# Exploring a nanobody interface with an Smr domain protein

The target is an Smr domain-containing protein from a Rhodothermaceae bacterium, possibly just one domain of it.

Target: MMNPRLTDDGIRPELDLHGCTVNEALKLARQLIIESVRRGRDSVRLIHGKSTSTPGNRTIKSALTELIDSSELALHVSGAFKSEGHMIIALRRRGNRHIPGRMTLRNISHS

Starting nanobody: QVQLQESGGGLVQPGGSLRLSCAASGTDYRLDFMGWYRQAPGKERELVASIQNEEKTNYAESVEGRFTISRDNVKNTLYLQMNSLKPEDTAMYYCRDYVNNSWGQGTQVTVSS

Predicted starting complex, target first:
Amino acid sequence: MMNPRLTDDGIRPELDLHGCTVNEALKLARQLIIESVRRGRDSVRLIHGKSTSTPGNRTIKSALTELIDSSELALHVSGAFKSEGHMIIALRRRGNRHIPGRMTLRNISHS
Amino acid sequence: QVQLQESGGGLVQPGGSLRLSCAASGTDYRLDFMGWYRQAPGKERELVASIQNEEKTNYAESVEGRFTISRDNVKNTLYLQMNSLKPEDTAMYYCRDYVNNSWGQGTQVTVSS
């Protein structure tokens, strides 16, 4: 069963967005990026799976690309690597101290 | 599996230049998304420069105009050209591979008169 899932080894969190709607995926990715910057992490990985091209359909990948290039996140994102099934987003830590502890879907949404 | 080895650090006077190298080992290794970080004593490790697909680069404000990140995918080597060095550039410099989630061991840069 592919549900949104956050796996965090304490260094680089990985967010699996299979099964999300586009809007759910954007909400979770935004929350993860902001919380990762606050915790002093240098990058995150977003797993979105392969896109199938269908006329008129927006994909999670295309929506995430728009999000990470947006002015909203420009202060948090220093770069990105985009591949067929995932993205790696480098973060602007802004000197924040590394805060230990694993991130979860619960604690990135309400912490 | 993937190893990163920095070199090119040393002692240099203010205004001087150094070129750091980061050699990556592996037969199918790619330098798709790389960065240089630095850590001065008592400070957190900070991003200095990064390079990603299609030559898109990003620099910390403190080094922009003075440092240039580049790569050679034939030699599997990442470079940081550092010009107009200042004492505040003194730090251990680390190579970062974002795709493979790995770090080098670091090379010391010391800028002192």
């Amino acid at each position: 069963m592919m549900n949104p899932r956050l796996t965090d080894d304490g260094i680089r969190p990985e967010l699996d967005l299979h099964g999300c709607t586009v809007n759910e995926a954007l909400k979770l990715a935004r929350q993860l990026i902001i919380e990762s910057v606050r915790r002093g992490r240098d990058s995150v990985r977003l797993i979105h799976g392969k896109s199938t091209s269908t006329p008129g359909n927006r994909t999670i990948k295309s929506a995430l690309t728009e999000l990470i290039d947006s002015s909203e996140l420009a202060l948090h994102v220093s770069g990105a690597f985009k591949s067929e099934g995932h993205m790696i987003i480098a973060l602007r830590r802004r000197g924040n101290r590394h805060i230990p502890g694993r991130m979860t879907l619960r604690n990135i949404s309400h912490s | 599996q993937v190893q990163l080895q920095e070199s090119g650090g040393g002692l240099v006077q203010p205004g001087g230049s150094l070129r750091l190298s980061c050699a990556a080992s592996g037969t199918d290794y790619r330098l798709d998304f790389m960065g240089w970080y630095r850590q001065a004593p008592g400070k957190e490790r900070e991003l200095v420069a990064s390079i990603q697909n299609e030559e898109k680069t990003n620099y910390a404000e403190s080094v922009e105009g003075r440092f240039t990140i580049s790569r050679d995918n034939v030699k599997n080597t990442l470079y940081l050209q550092m010009n107009s060095l200042k004492p505040e550039d003194t730090a251990m410099y680390y190579c970062r591979d974002y795709v493979n989630n790995s770090w080098g061991q670091g090379t010391q840069v010391t800028v002192s008169s």

The site centers on target strands carrying G79, A80, F81, I88 and A90, a largely nonpolar patch bordered by charged loop residues such as R12, D42 and R93. Numbering is sequential along each chain, with no antibody scheme. All structures and outcomes here come from computational prediction, and none was measured in a lab.

Each variant modifies the incumbent, the best design so far.

## F33L

In the binder's CDR1, F33 rests on target G79, A80, F81, I88 and A90. What does a smaller leucine do here?

It brings a predicted gain and is carried forward. L33 still covers target G79, A80 and F81, while binder Y98 gains contact with target D42 and binder Y37 loses its hydrogen bond there. Leucine may fit the patch more comfortably than a rigid ring.

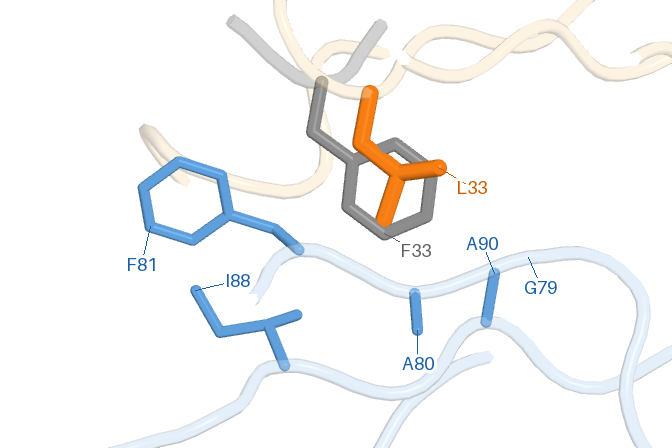
F33L, with the old side chain gray, the new one orange, and target G79, A80, F81, I88 and A90 blue. Only one of the repeated predictions is pictured each time, with dashes for its possible hydrogen bonds; only those that persist from model to model count as bonds in the text.

## D32S/Y98I

Binder D32 touches target F81, while Y98 in CDR3 lies against target D42, S43 and A90 and makes a backbone hydrogen bond to R12. Can serine and isoleucine take over?

The predicted loss is large, and no reliable pose emerges. Losing the aromatic ring may matter, but either mutation could be responsible.

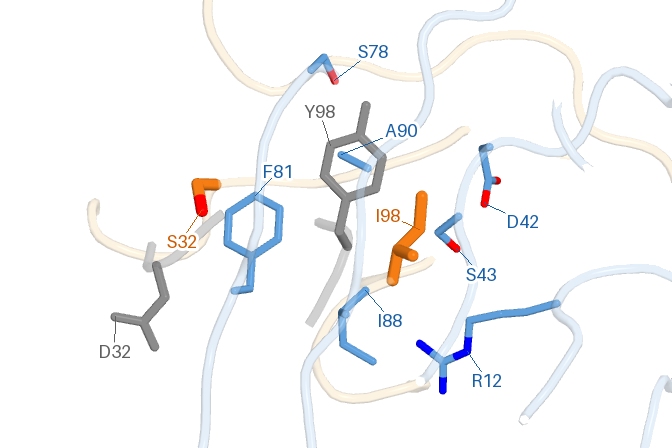
D32S/Y98I near target R12, D42, F81 and A90.

## N58E

N58 in CDR2 contacts target S78 and hydrogen-bonds to R92. How does a negative charge fare beside that arginine?

N58E is predicted to weaken binding sharply, leaving the nanobody's placement uncertain. Although glutamate could form a salt bridge, the shorter, neutral amide probably suits the geometry better.

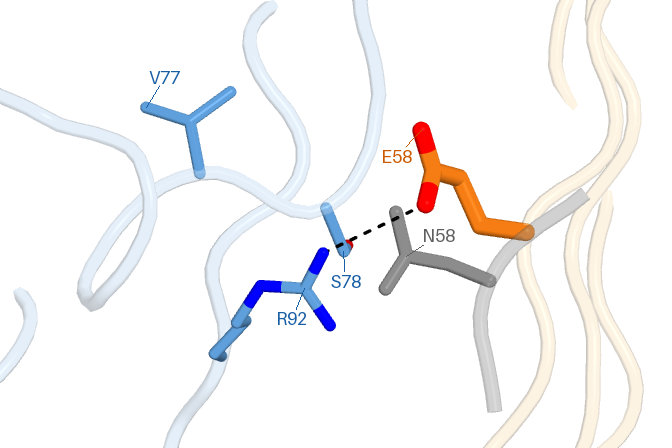
N58E beside target V77, S78 and R92.

## L33N/N58Y

Binder L33 covers target G79 through F81, and binder N58 meets target S78 and R92. What if the first turns polar and the second aromatic?

This variant underperforms badly in silico, with no dependable pose. An amide may be costly to bury, or tyrosine may crowd its neighbors; the effects cannot be separated.

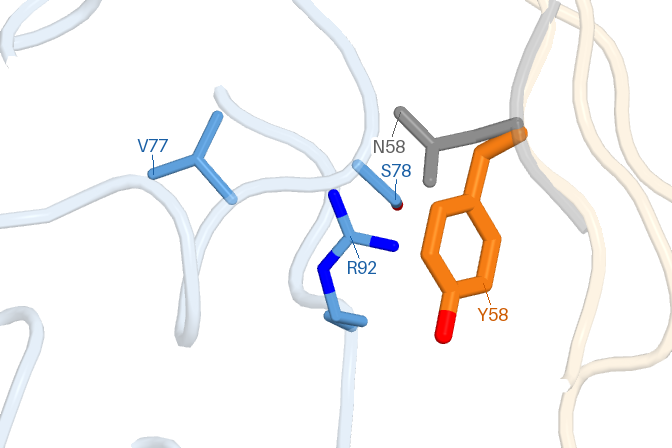
N58Y, overlaid on the earlier pose, with target V77, S78 and R92.

## L33V/R96W

R96 in CDR3 forms a salt bridge with target D42 but sits near the like-charged R12. What happens if it becomes tryptophan while binder L33, on the nonpolar patch, shrinks to valine?

The pair is predicted to be very harmful, and the complex has no trustworthy arrangement. Valine's shorter reach, tryptophan's bulk and the missing charge are all plausible causes.

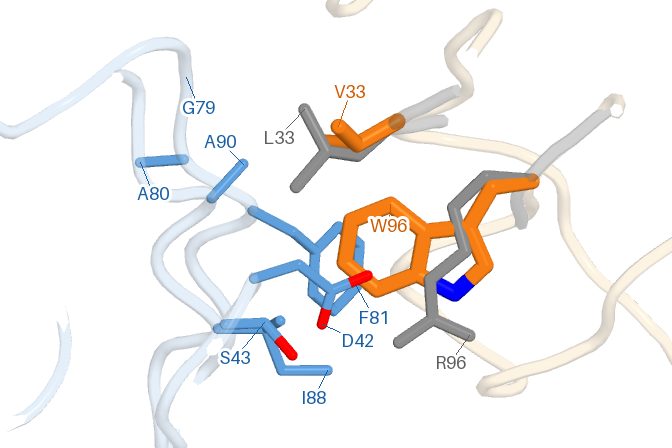
L33V/R96W, overlaid on the earlier pose, near target D42, S43, F81 and I88.

## N101L

N101 in CDR3 leans on target R12. How does leucine compare?

It outperforms asparagine in silico, making F33L/N101L the incumbent. L101 also lies against target R12, perhaps favoring the arginine's nonpolar stem. Binder R96 is no longer close to that positive charge, which may ease repulsion, though binder Y98 loses contact with target S43.

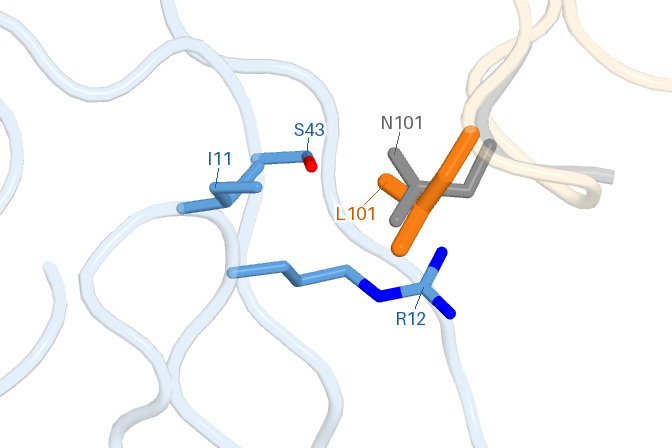
N101L with target I11, R12 and S43.

## L33F

In this incumbent, binder L33 reaches target I88 and A90 as well as G79 through F81. What does restoring phenylalanine do?

A large predicted loss follows. The ring touches the same residues, but binder E44 loses its salt bridge to target R93, and binder S50 its hydrogen bond to the backbone of target S78. The extra bulk may shift the nanobody enough to disturb contacts elsewhere.

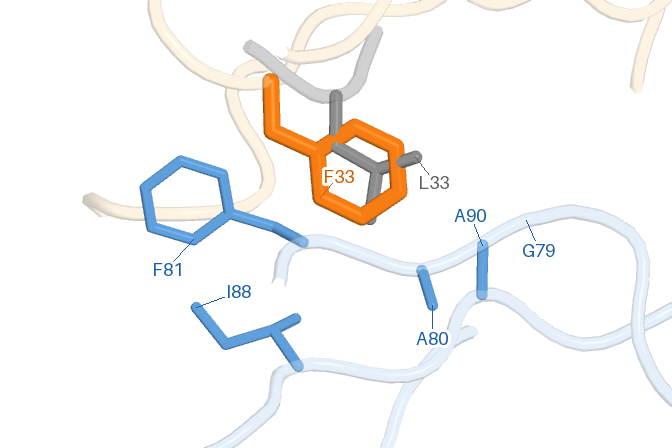
L33F against target G79, A80, F81, I88 and A90.

## L101I

Binder L101 rests against target R12. Does swapping it for its isomer matter?

Isoleucine is predicted to weaken binding greatly. It still touches R12, so the contacts do not explain the result. Branching nearer the backbone might suit the loop poorly.

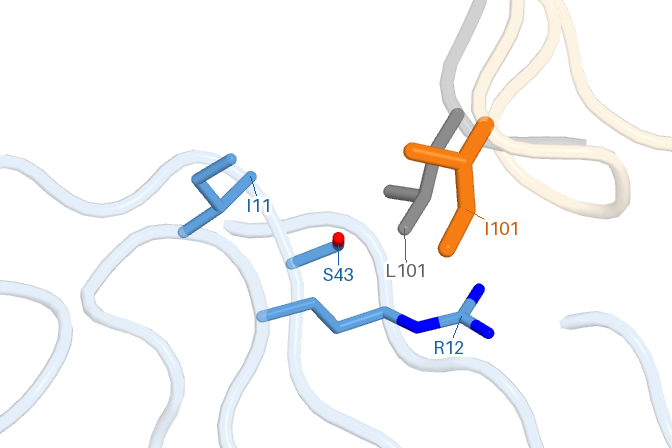
L101I with target I11, R12 and S43.

## L33R/L101W

Binder L33 sits on the nonpolar patch, and L101 on target R12. How do the larger arginine and tryptophan fare?

They underperform heavily in silico and yield no convincing pose. A buried charge at 33 or crowding at 101 could each account for that.

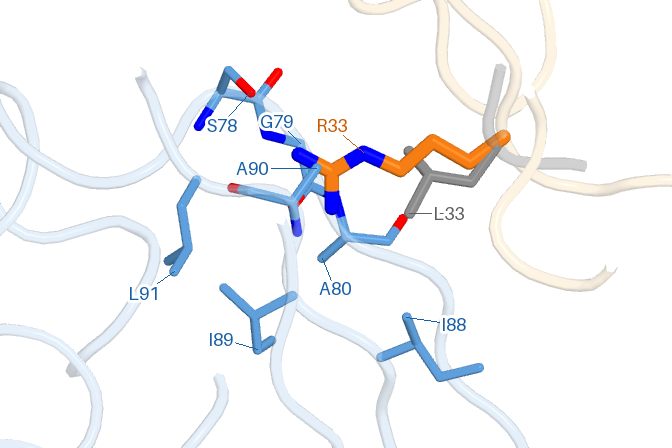
L33R, overlaid on the earlier pose, near target G79, A80, I88 and A90.

## D32N

D32 in CDR1 contacts the ring of target F81. What comes of removing its charge?

The mutation is predicted to be harmless but no improvement, so the incumbent stays. N32 keeps the contact, suggesting that charge matters little here.

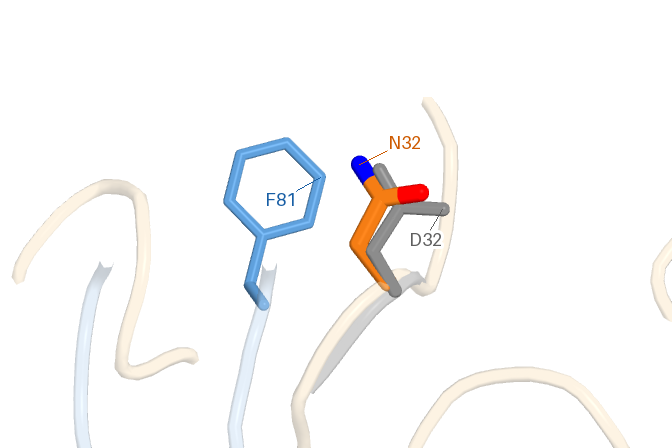
D32N beside target F81.

## Y98R

Binder Y98 touches target D42 and A90 and makes a backbone hydrogen bond to R12. What does arginine do next to that aspartate?

It produces a steep predicted loss, with the pose left unresolved. This position probably needs a ring's packing surface more than a complementary charge.

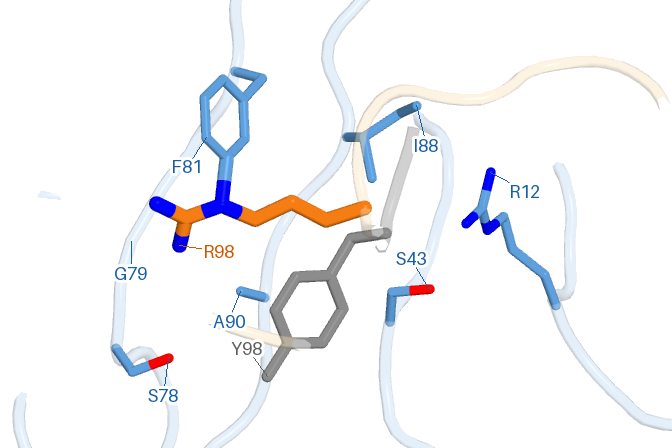
Y98R among target R12, S43, I88 and A90.

## S50Y/V99M

S50 in CDR2 hydrogen-bonds to the backbone of target S78. V99 in CDR3 contacts target F81 and I88, with a backbone hydrogen bond to R12. What if both grow?

Together the mutations are predicted to be very harmful, and no pose can be trusted. Tyrosine may disrupt serine's close hydrogen bond, or methionine may fit the patch poorly.

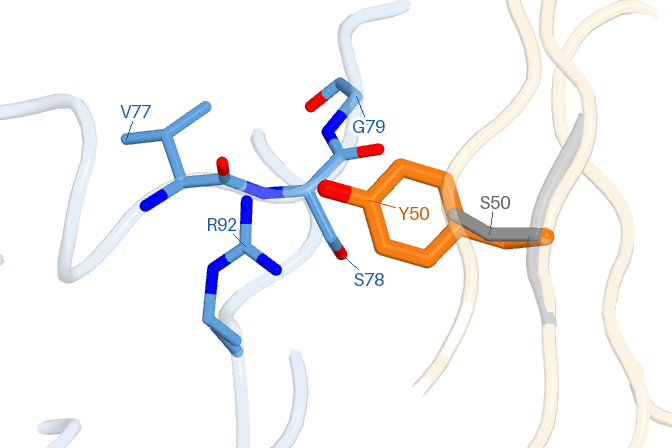
S50Y, overlaid on the earlier pose, with target V77, S78, G79 and R92.

## Y59F

Y59 in CDR2 only grazes target R92. Does its hydroxyl make a difference?

Removing it is predicted to weaken binding. F59 still brushes R92, while binder Q52 shifts its packing from target G79 to A80. These small changes offer no clear explanation.

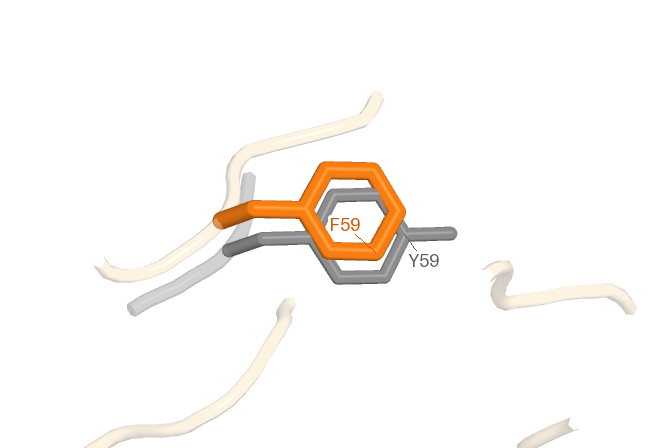
Y59F, with no target residue near enough to draw.

## R96I

Binder R96 pairs with target D42 in a salt bridge. How does nonpolar isoleucine compare?

The variant underperforms by a wide margin in silico. The nanobody adopts a different pose, in which I96 just reaches target I11. A positive charge near D42 may help set the orientation.

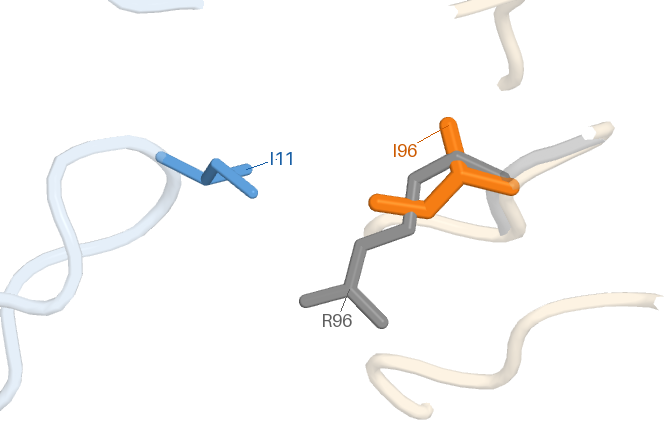
R96I near target I11, with the old binder overlaid on the new pose.

## R96K/Y98F

Binder R96 forms that same salt bridge, while Y98 meets target R12, D42 and A90. What follows from lysine at one and phenylalanine at the other?

The pair is predicted to strengthen binding and joins the incumbent. K96 only skims target D42, F98 keeps the tyrosine's contacts, and framework Y37 regains its hydrogen bond to D42. Keeping the charge and ring in slimmer forms may let this region settle, though neither mutation can be credited alone.

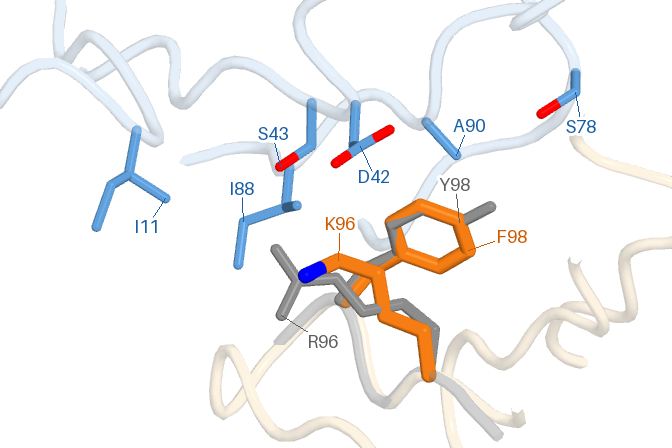
R96K/Y98F near target D42, S43, I88 and A90.

## K56E

K56 in CDR2 makes glancing contact with target D69. What does reversing its charge do?

It causes a large predicted loss and is not kept. E56 has no lasting contact with the target. Repulsion from D69 is a plausible cause, since charges act beyond touching distance.

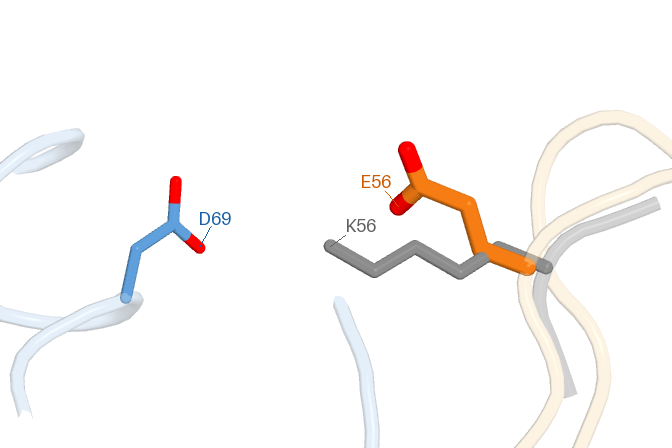
K56E with target D69.

## F33L/R96K/Y98F/N101L

The best design combines these mutations and far outperforms the starting nanobody in silico, with a confidently modelled interface.

Final nanobody: QVQLQESGGGLVQPGGSLRLSCAASGTDYRLDLMGWYRQAPGKERELVASIQNEEKTNYAESVEGRFTISRDNVKNTLYLQMNSLKPEDTAMYYCKDFVNLSWGQGTQVTVSS

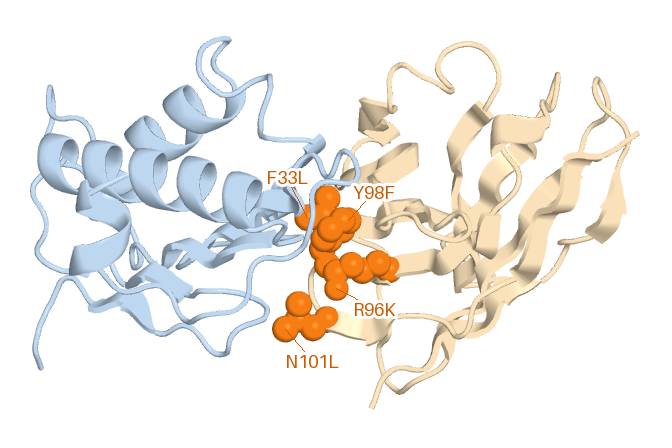
The final complex, with the target pale blue, the binder pale orange and the F33L/R96K/Y98F/N101L side chains as orange spheres.

## What this target wants from a binder

The predictions favor closely fitted nonpolar side chains. Binder L33 and V99 cover the patch around target F81 and I88, an aromatic ring at 98 lies against target D42 and A90, and L101 rests on target R12. Shape appears to count: leucine is preferred to phenylalanine at 33 and to isoleucine at 101.

Around this core, the favored design keeps polar S50, Q52 and N58, which hydrogen-bond to target S78, A80 and R92, respectively. The framework participates too, with Y37 and R45 engaging target D42, and E44 and L47 engaging target R93. Positive residues are favored at binder positions 56 and 96, while 32 accepts aspartate or asparagine.

The predictions argue against glutamate at 56 or 58, isoleucine at 96, arginine at 98 and removing the hydroxyl of Y59. A nearby opposite charge on the target is not, by itself, a reason to give up an existing hydrogen bond or a well-packed ring.